Researcher: The target is a TIGR00725 family protein: MTNNNNKLFRSKQVSLVGNARILDPVIRELSSELGMLIAKNGYSLVCGGLGGVMEAACRGFKQCAETSGVTVGILPSFDAAQANEYIDIVIPTGLDVGRNQLVVASGFATIVIGGGAGTLSEVALASQINKPVILLKGSGGWADKITDDYLDQRENARVYHAHSVSEVITLLKVLETHTDKSGVIGSGHNR

The starting minibinder is: MSPLTRLLGVMEYAMGPDYTDEEAENIEIDAEELLELAKDPFTRRFMKVMLKIFEKQAPDDEDEPLNVKRFMKILKEVLEKLQ

Predicted complex (target, then binder):
């Protein structure tokens, strides 16, 4: 991570979106396993800071014994106490649903687990602002319903279909190198 | 508040998860506001992406809630007026 003293370095961060309530224990386990692997690979995890998929992933993240990454919760309210207990950095924005733009913009990629109409909007936003989307297939909701590789007519950002948590991590490793080579450092992520 | 942020607020209200069919029929969706928001090119492109995703996956899907289908129909009509 620190092999180049002439560059600005910061931990790479990924965005996670998904159901605020988990009805299926398999989804809780998948979310937790993903969170742990994100931590093991030195990424920071950015989410809405609340329950469900977000909390399960943050819990899994915190089970990793050693990581250079942190969990970041970008909350809709001004009340920092609403953050799930596994958030390292709490940002109480008071922006209500407007905070979703910050969550999506903060990662070099957006990982989607399940999701209803709110998640659909976050996928569309990621596409609109040129952020790749990784859909965890088998997680239900819009993560399963979306089958296209591009959502914008001129291919702004690709949608990836991962069939396991391990495949999500493989995609993140590929995507972090493309993002670094194509972007100006300072646009919402760092290694 | 940006046009996109205002649209996200409208969507959270209109496409909420817990409406009965009767409630869904009576949700007020302000097409004139959506048309005004669609004048912003960034917001209009977001609307088009939303509609594309929905139409491919759910045009006749009986499992999609009525309020979501209503909102998307109105969104489509708004975008058609701008073409």
């Amino acid at each position: 991570m620190t092999n180049n003293n002439n560059k600005l370095f910061r931990s790479k961060q990924v965005s996670l979106v998904g159901n605020a309530r988990i009805l299926d224990p398999v989804i809780r386990e998948l979310s937790s396993e993903l969170g742990m692997l994100i931590a093991k690979n030195g990424y920071s995890l950015v989410c809405g800071g609340l329950g469900g998929v977000m909390e399960a992933a943050c819990r899994g993240f915190k089970q990793c014994a050693e990581t250079s990454g942190v969990t970041v919760g970008i909350l809709p309210s001004f009340d920092a106490a609403q953050a799930n207990e596994y958030i390292d950095i709490v940002i109480p924005t008071g922006l209500d649903v407007g905070r979703n733009q910050l969550v999506v913009a903060s990662g070099f990629a957006t990982i989607v687990i399940g999701g209803g109409a709110g998640t659909l909007s976050e996928v569309a936003l990621a596409s609109q602002i040129n952020k790749p989307v990784i859909l965890l297939k088998g997680s239900g909701g819009w993560a399963d319903k979306i089958t296209d590789d591009y959502l914008d007519q001129r291919e702004n950002a690709r949608v990836y279909h991962a069939h396991s948590v391990s495949e999500v991590i493989t995609l993140l490793k590929v995507l972090e190198t493309h993002t670094d080579k194509s972007g100006v450092i300072g646009s919402g992520h760092n290694r | 508040m940006s046009p996109l942020t205002r649209l996200l607020g409208v969507m959270e209200y209109a496409m909420g998860p817990d409406y009965t069919d009767e409630e869904a029929e009576n949700i007020e969706i302000d097409a004139e506001e959506l048309l005004e928001l669609a004048k912003d090119p960034f917001t209009r492109r977001f609307m088009k992406v939303m509609l594309k995703i929905f139409e491919k996956q759910a045009p006749d899907d009986e499992d999609e809630p009525l309020n979501v289908k209503r909102f998307m129909k109105i969104l489509k009509e708004v975008l058609e007026k701008l073409q």

All structures and binding effects here are computed predictions, not experimental measurements.

Does the binder mutation K52R improve recognition of the target?

Modeller: Yes, predicted recognition improves. In helix 4, lysine rests against target L151 and hydrogen-bonds to its backbone. Arginine keeps both contacts, adding a hydrogen bond to the target's Y150 backbone and a salt bridge to its D148. Its broad guanidinium group probably helps by reaching several acceptors at once. This design becomes the parent.

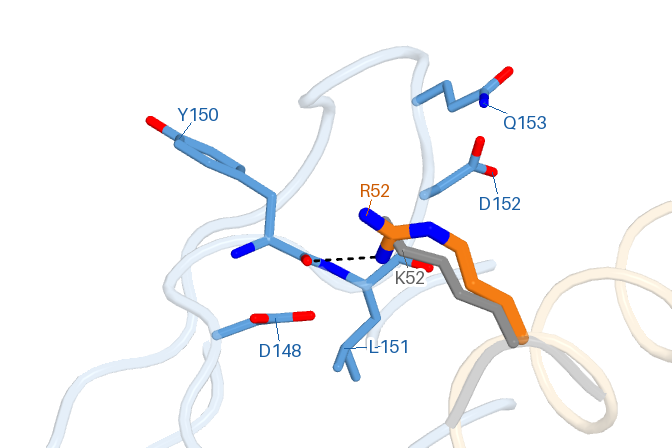
K52R beside target D148, Y150 and L151, with the old side chain gray, the new one orange and target residues blue. Each close-up shows one of several predicted models, with close polar atoms joined by dashes; the discussion ignores those that don't recur across predictions.

Researcher: In which direction does R52L push binding?

Modeller: Downward, in the prediction. Leucine only grazes target L151 and D152, and its side chain can form neither hydrogen bonds nor a salt bridge. It seems to offer too little packing in exchange, so R52 stays.

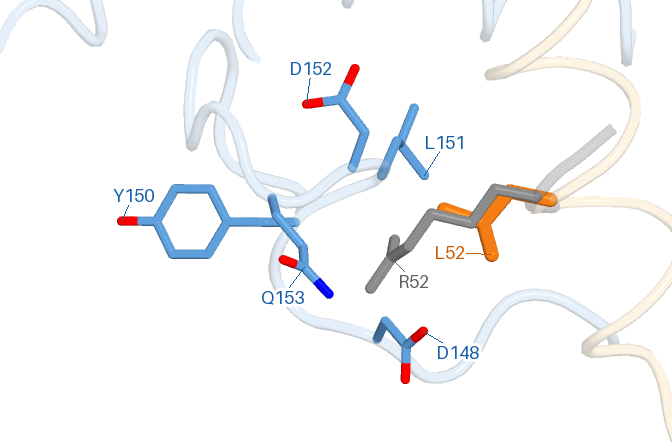
R52L with target D148, Y150, L151 and D152.

Researcher: What is the expected affinity change for E12F?

Modeller: A predicted decrease. In helix 1, glutamate lies against target V97. Phenylalanine does too, and also reaches target G118, so the contacts don't explain the loss. The parent keeps E12.

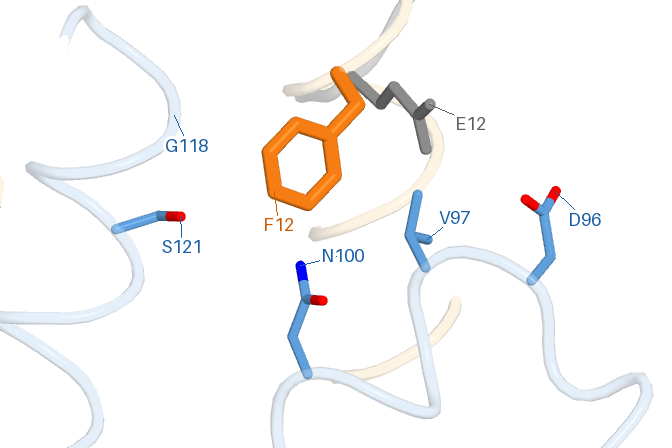
E12F with target V97 and G118.

Researcher: Does L8M raise, lower or preserve binding?

Modeller: It is predicted to preserve it. Methionine keeps this helix 1 position against target V97 and Q101 and adds N100. Meanwhile, binder R52 gains contact with target Q153 but loses its bonds to D148 and Y150. These changes may offset each other. L8 stays.

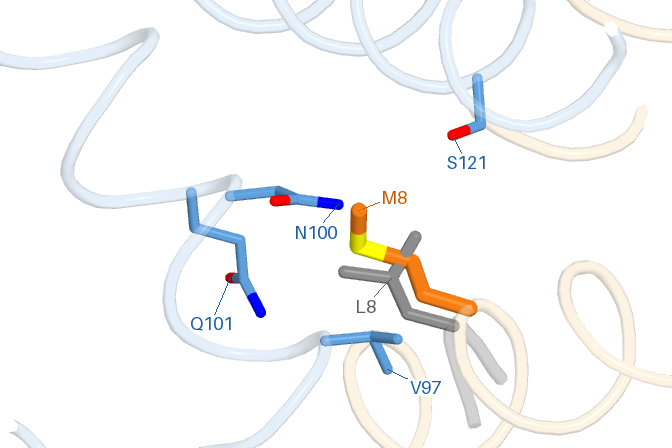
L8M with target V97, N100 and Q101.

Researcher: True or false: the design with R45Q and M72S binds about as well as the parent?

Modeller: True, as modelled. In helix 4, glutamine keeps arginine's packing against target Q128 and R154. It trades a salt bridge with target D152 for a hydrogen bond, but also removes a positive charge near R154, possibly an even exchange. In helix 5, M72 hardly reaches target L120, and serine makes no lasting contact. Neither mutation is kept.

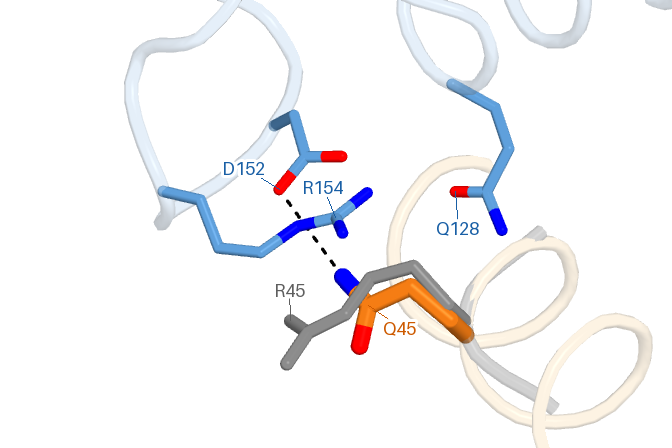
R45Q with target Q128, D152 and R154.

Researcher: Do T5H and M11Q together improve recognition?

Modeller: No, predicted recognition is essentially unaffected. Both sit in helix 1. Histidine replaces threonine's hydrogen bond to target Q101 with one to the target's L95 backbone, and rests against L95 and G98. Glutamine loses most of methionine's contact with target S121. Their separate effects are unknown, and the parent stands.

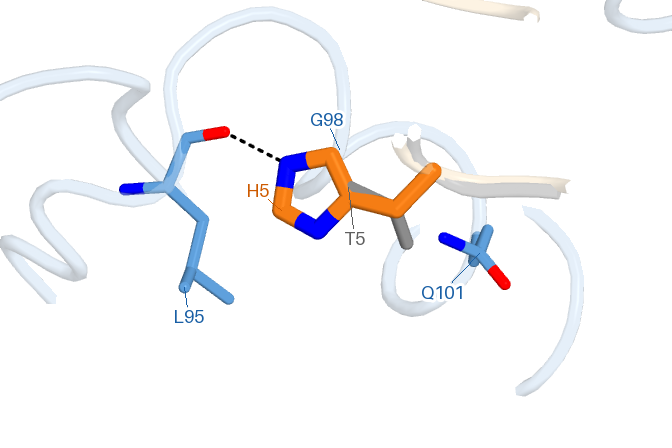
T5H with target L95, G98 and Q101.

Researcher: Which way do R45T and I53D together push binding?

Modeller: Far downward, by prediction. The design has no reliable placement on the target, so its contacts can't be described. In the parent's helix 4, R45 pairs with target D152, while I53 sits among the target's nonpolar L120, A124, W142, I146 and L151. Burying a charged aspartate there would probably be costly, but neither mutation is isolated. Both are dropped.

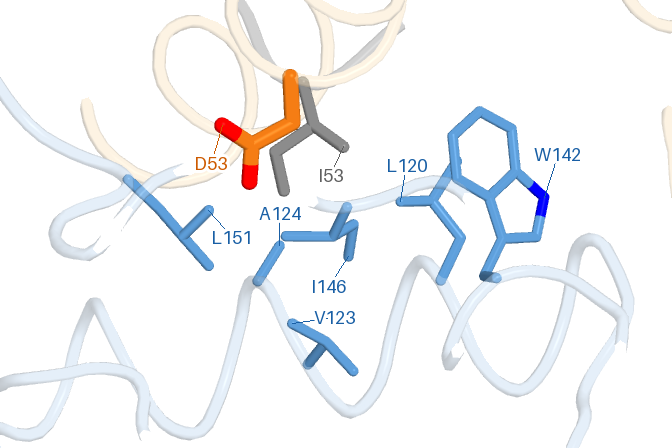
I53D, laid onto the parent's pose, with target L120, A124, W142, I146 and L151.

Researcher: What affinity change is expected for M15S?

Modeller: A computed decrease. Methionine in helix 1 leans on target A117, which the short, polar serine scarcely reaches. Binder M50 also loses contact with target L120. Reduced nonpolar packing is a likely cause, and M15 stays.

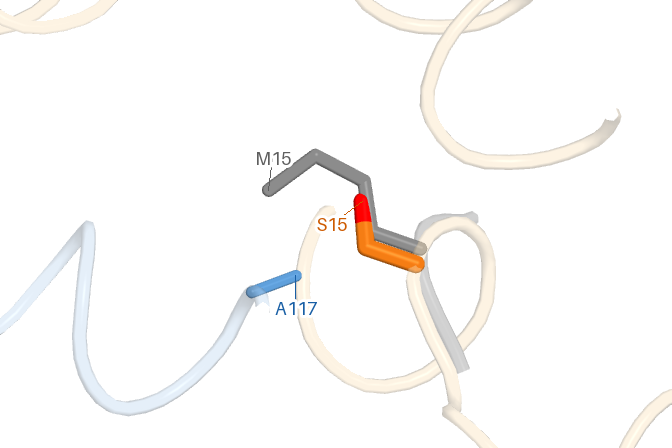
M15S with target A117.

Researcher: Does R45P raise, lower or preserve binding?

Modeller: It lowers predicted binding. Proline only brushes target Q128, giving up arginine's salt bridge to target D152 and its packing against R154. Lacking a backbone amide hydrogen, it may also disturb helix 4. R45 remains.

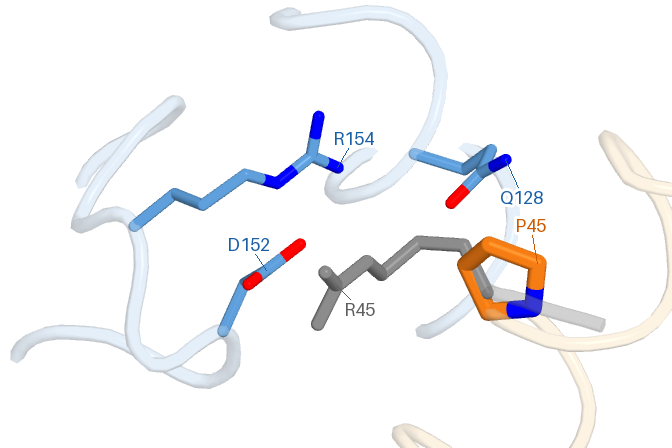
R45P with target Q128, D152 and R154.

Researcher: The design with G9S and M15E binds about as well as the parent. True or false?

Modeller: False; it is predicted to bind worse. In helix 1, position 9 only skims target V97 with either residue. Glutamate at 15 still meets target A117, but binder M50 again loses target L120. A charge may suit that nonpolar spot poorly, though G9S could contribute. Neither is kept.

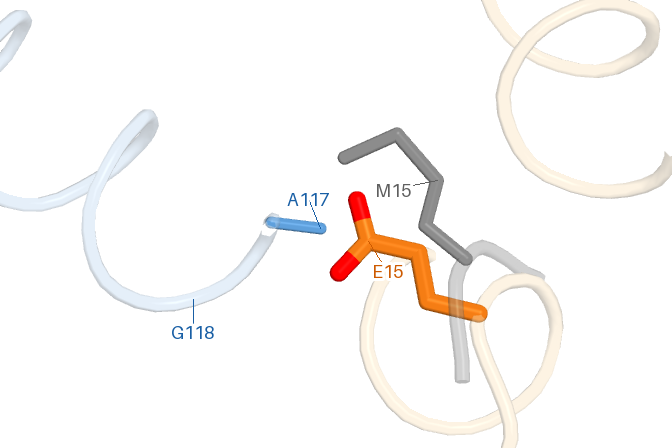
M15E with target A117 and G118.

Researcher: Do F42W and R52Y together confer better recognition?

Modeller: No, modelled recognition is about the same. In helix 4, tryptophan keeps phenylalanine's packing and backbone hydrogen bond with target Q128 and adds I129. Tyrosine gives up arginine's polar bonds but lies against target L151 and D152, which leucine hardly did. Elsewhere, binder F46 and Q57 gain hydrogen bonds to target Q128 and T147, respectively, while binder K56 loses packing against target D148. Gains may balance losses, and the parent is unchanged.

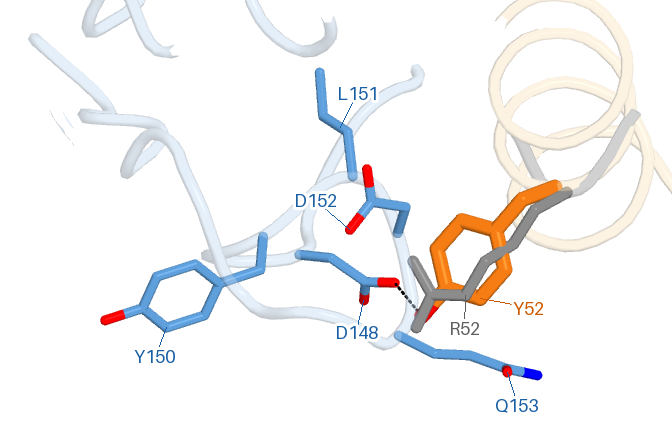
R52Y with target D148, Y150, L151 and D152.

Researcher: In which direction does Q57N move binding?

Modeller: Upward, in the prediction. Glutamine in helix 4 rests against target W142 and K145. The shorter asparagine leaves W142, keeps K145, and hydrogen-bonds to the target's T147 backbone and its T147 and D148 side chains. That better-placed amide seems to outweigh the loss of binder R52's salt bridge to D148. This is the new parent.

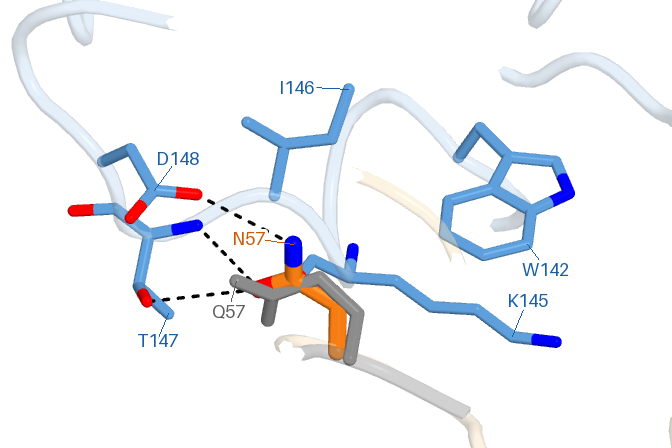
Q57N with target W142, K145, T147 and D148.

Researcher: What is the expected affinity change for F42W alone?

Modeller: None to speak of is predicted. Tryptophan retains the contacts with target Q128 and adds target I129 and H189, yet the extra contact brings no evident benefit. The parent keeps F42.

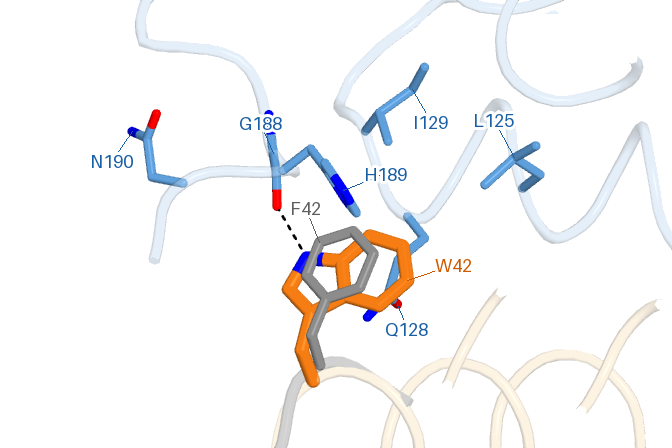
F42W with target Q128, I129 and H189.

Researcher: Does N57K raise, lower or preserve binding?

Modeller: It lowers computed binding. Lysine lies against target W142 and K145 but loses the hydrogen bonds to target T147 and D148. It also brings a positive charge close to K145. Both changes plausibly hurt, so N57 stays.

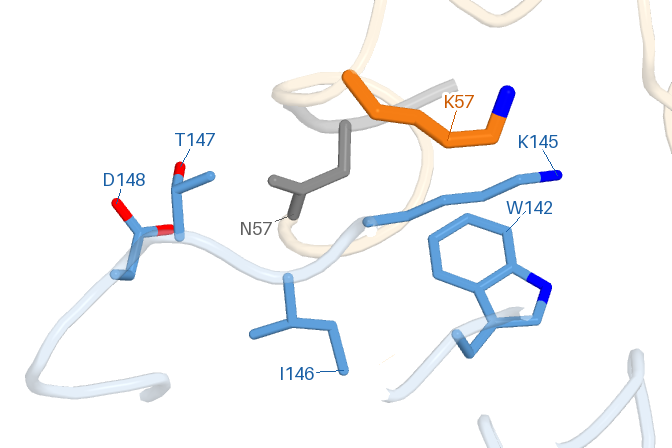
N57K with target W142, K145, T147 and D148.

Researcher: True or false: the design with F42W and V49I and the parent bind about equally?

Modeller: False; the design is predicted to bind better. Tryptophan again keeps target Q128 and adds I129. In helix 4, valine touches target A124 and D152, while isoleucine also reaches Q128 and L151. Binder N57 gains contact with target I146. Since F42W alone changes little in this parent, isoleucine's extra carbon probably supplies the gain by filling space, although it may depend on W42. Both are carried forward.

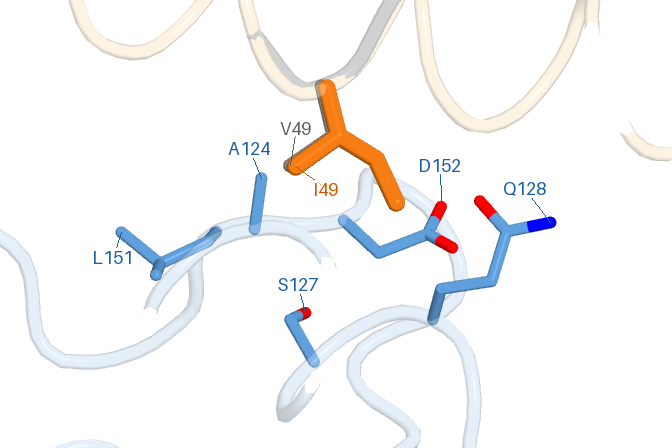
V49I with target A124, Q128, L151 and D152.

Researcher: Which design is best overall?

Modeller: The one carrying F42W, V49I, K52R and Q57N, all in helix 4. It has a confidently modelled interface and is predicted to bind far better than the start.

Its sequence is: MSPLTRLLGVMEYAMGPDYTDEEAENIEIDAEELLELAKDPWTRRFMKIMLRIFEKNAPDDEDEPLNVKRFMKILKEVLEKLQ

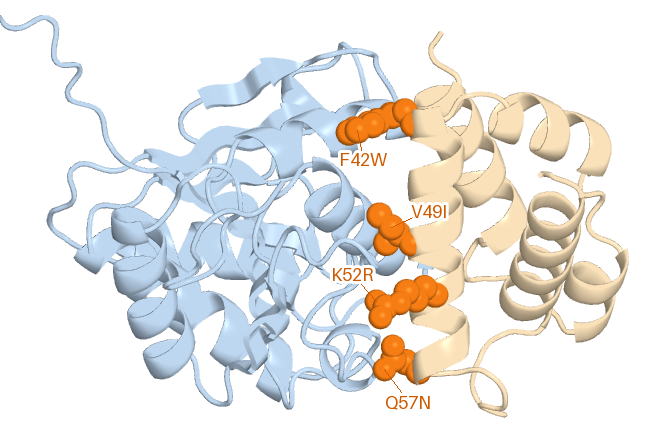
The final complex, with the target pale blue, the binder pale orange and the side chains changed by F42W, V49I, K52R and Q57N as orange spheres.

Researcher: What does this target want from a binder?

Modeller: The predictions favor a nonpolar face on helix 4. Binder F46, I49, M50, I53 and F54 cover the target patch around L120, A124, L125, W142, I146 and L151, though the roles of 46, 50 and 54 rest on contacts alone. Either phenylalanine or tryptophan serves at binder position 42, beside target Q128.

Around that face, they favor well-placed polar groups: asparagine at 57 for target T147 and D148, arginine at 52 for the target's Y150 and L151 backbone, and arginine or perhaps glutamine at 45 for target D152. Binder K56 pairs with target D148, binder D61 and E64 with target K145, and binder D18 with target R21. On helix 1, they favor methionine at 15 against target A117, with leucine or methionine at 8 and glutamate at 12 against target V97.

They argue against proline at binder position 45, leucine at 52, lysine at 57, phenylalanine at 12 and serine at 15. Acidic residues at 15 or 53 also look unfavorable, though that evidence comes from paired mutations.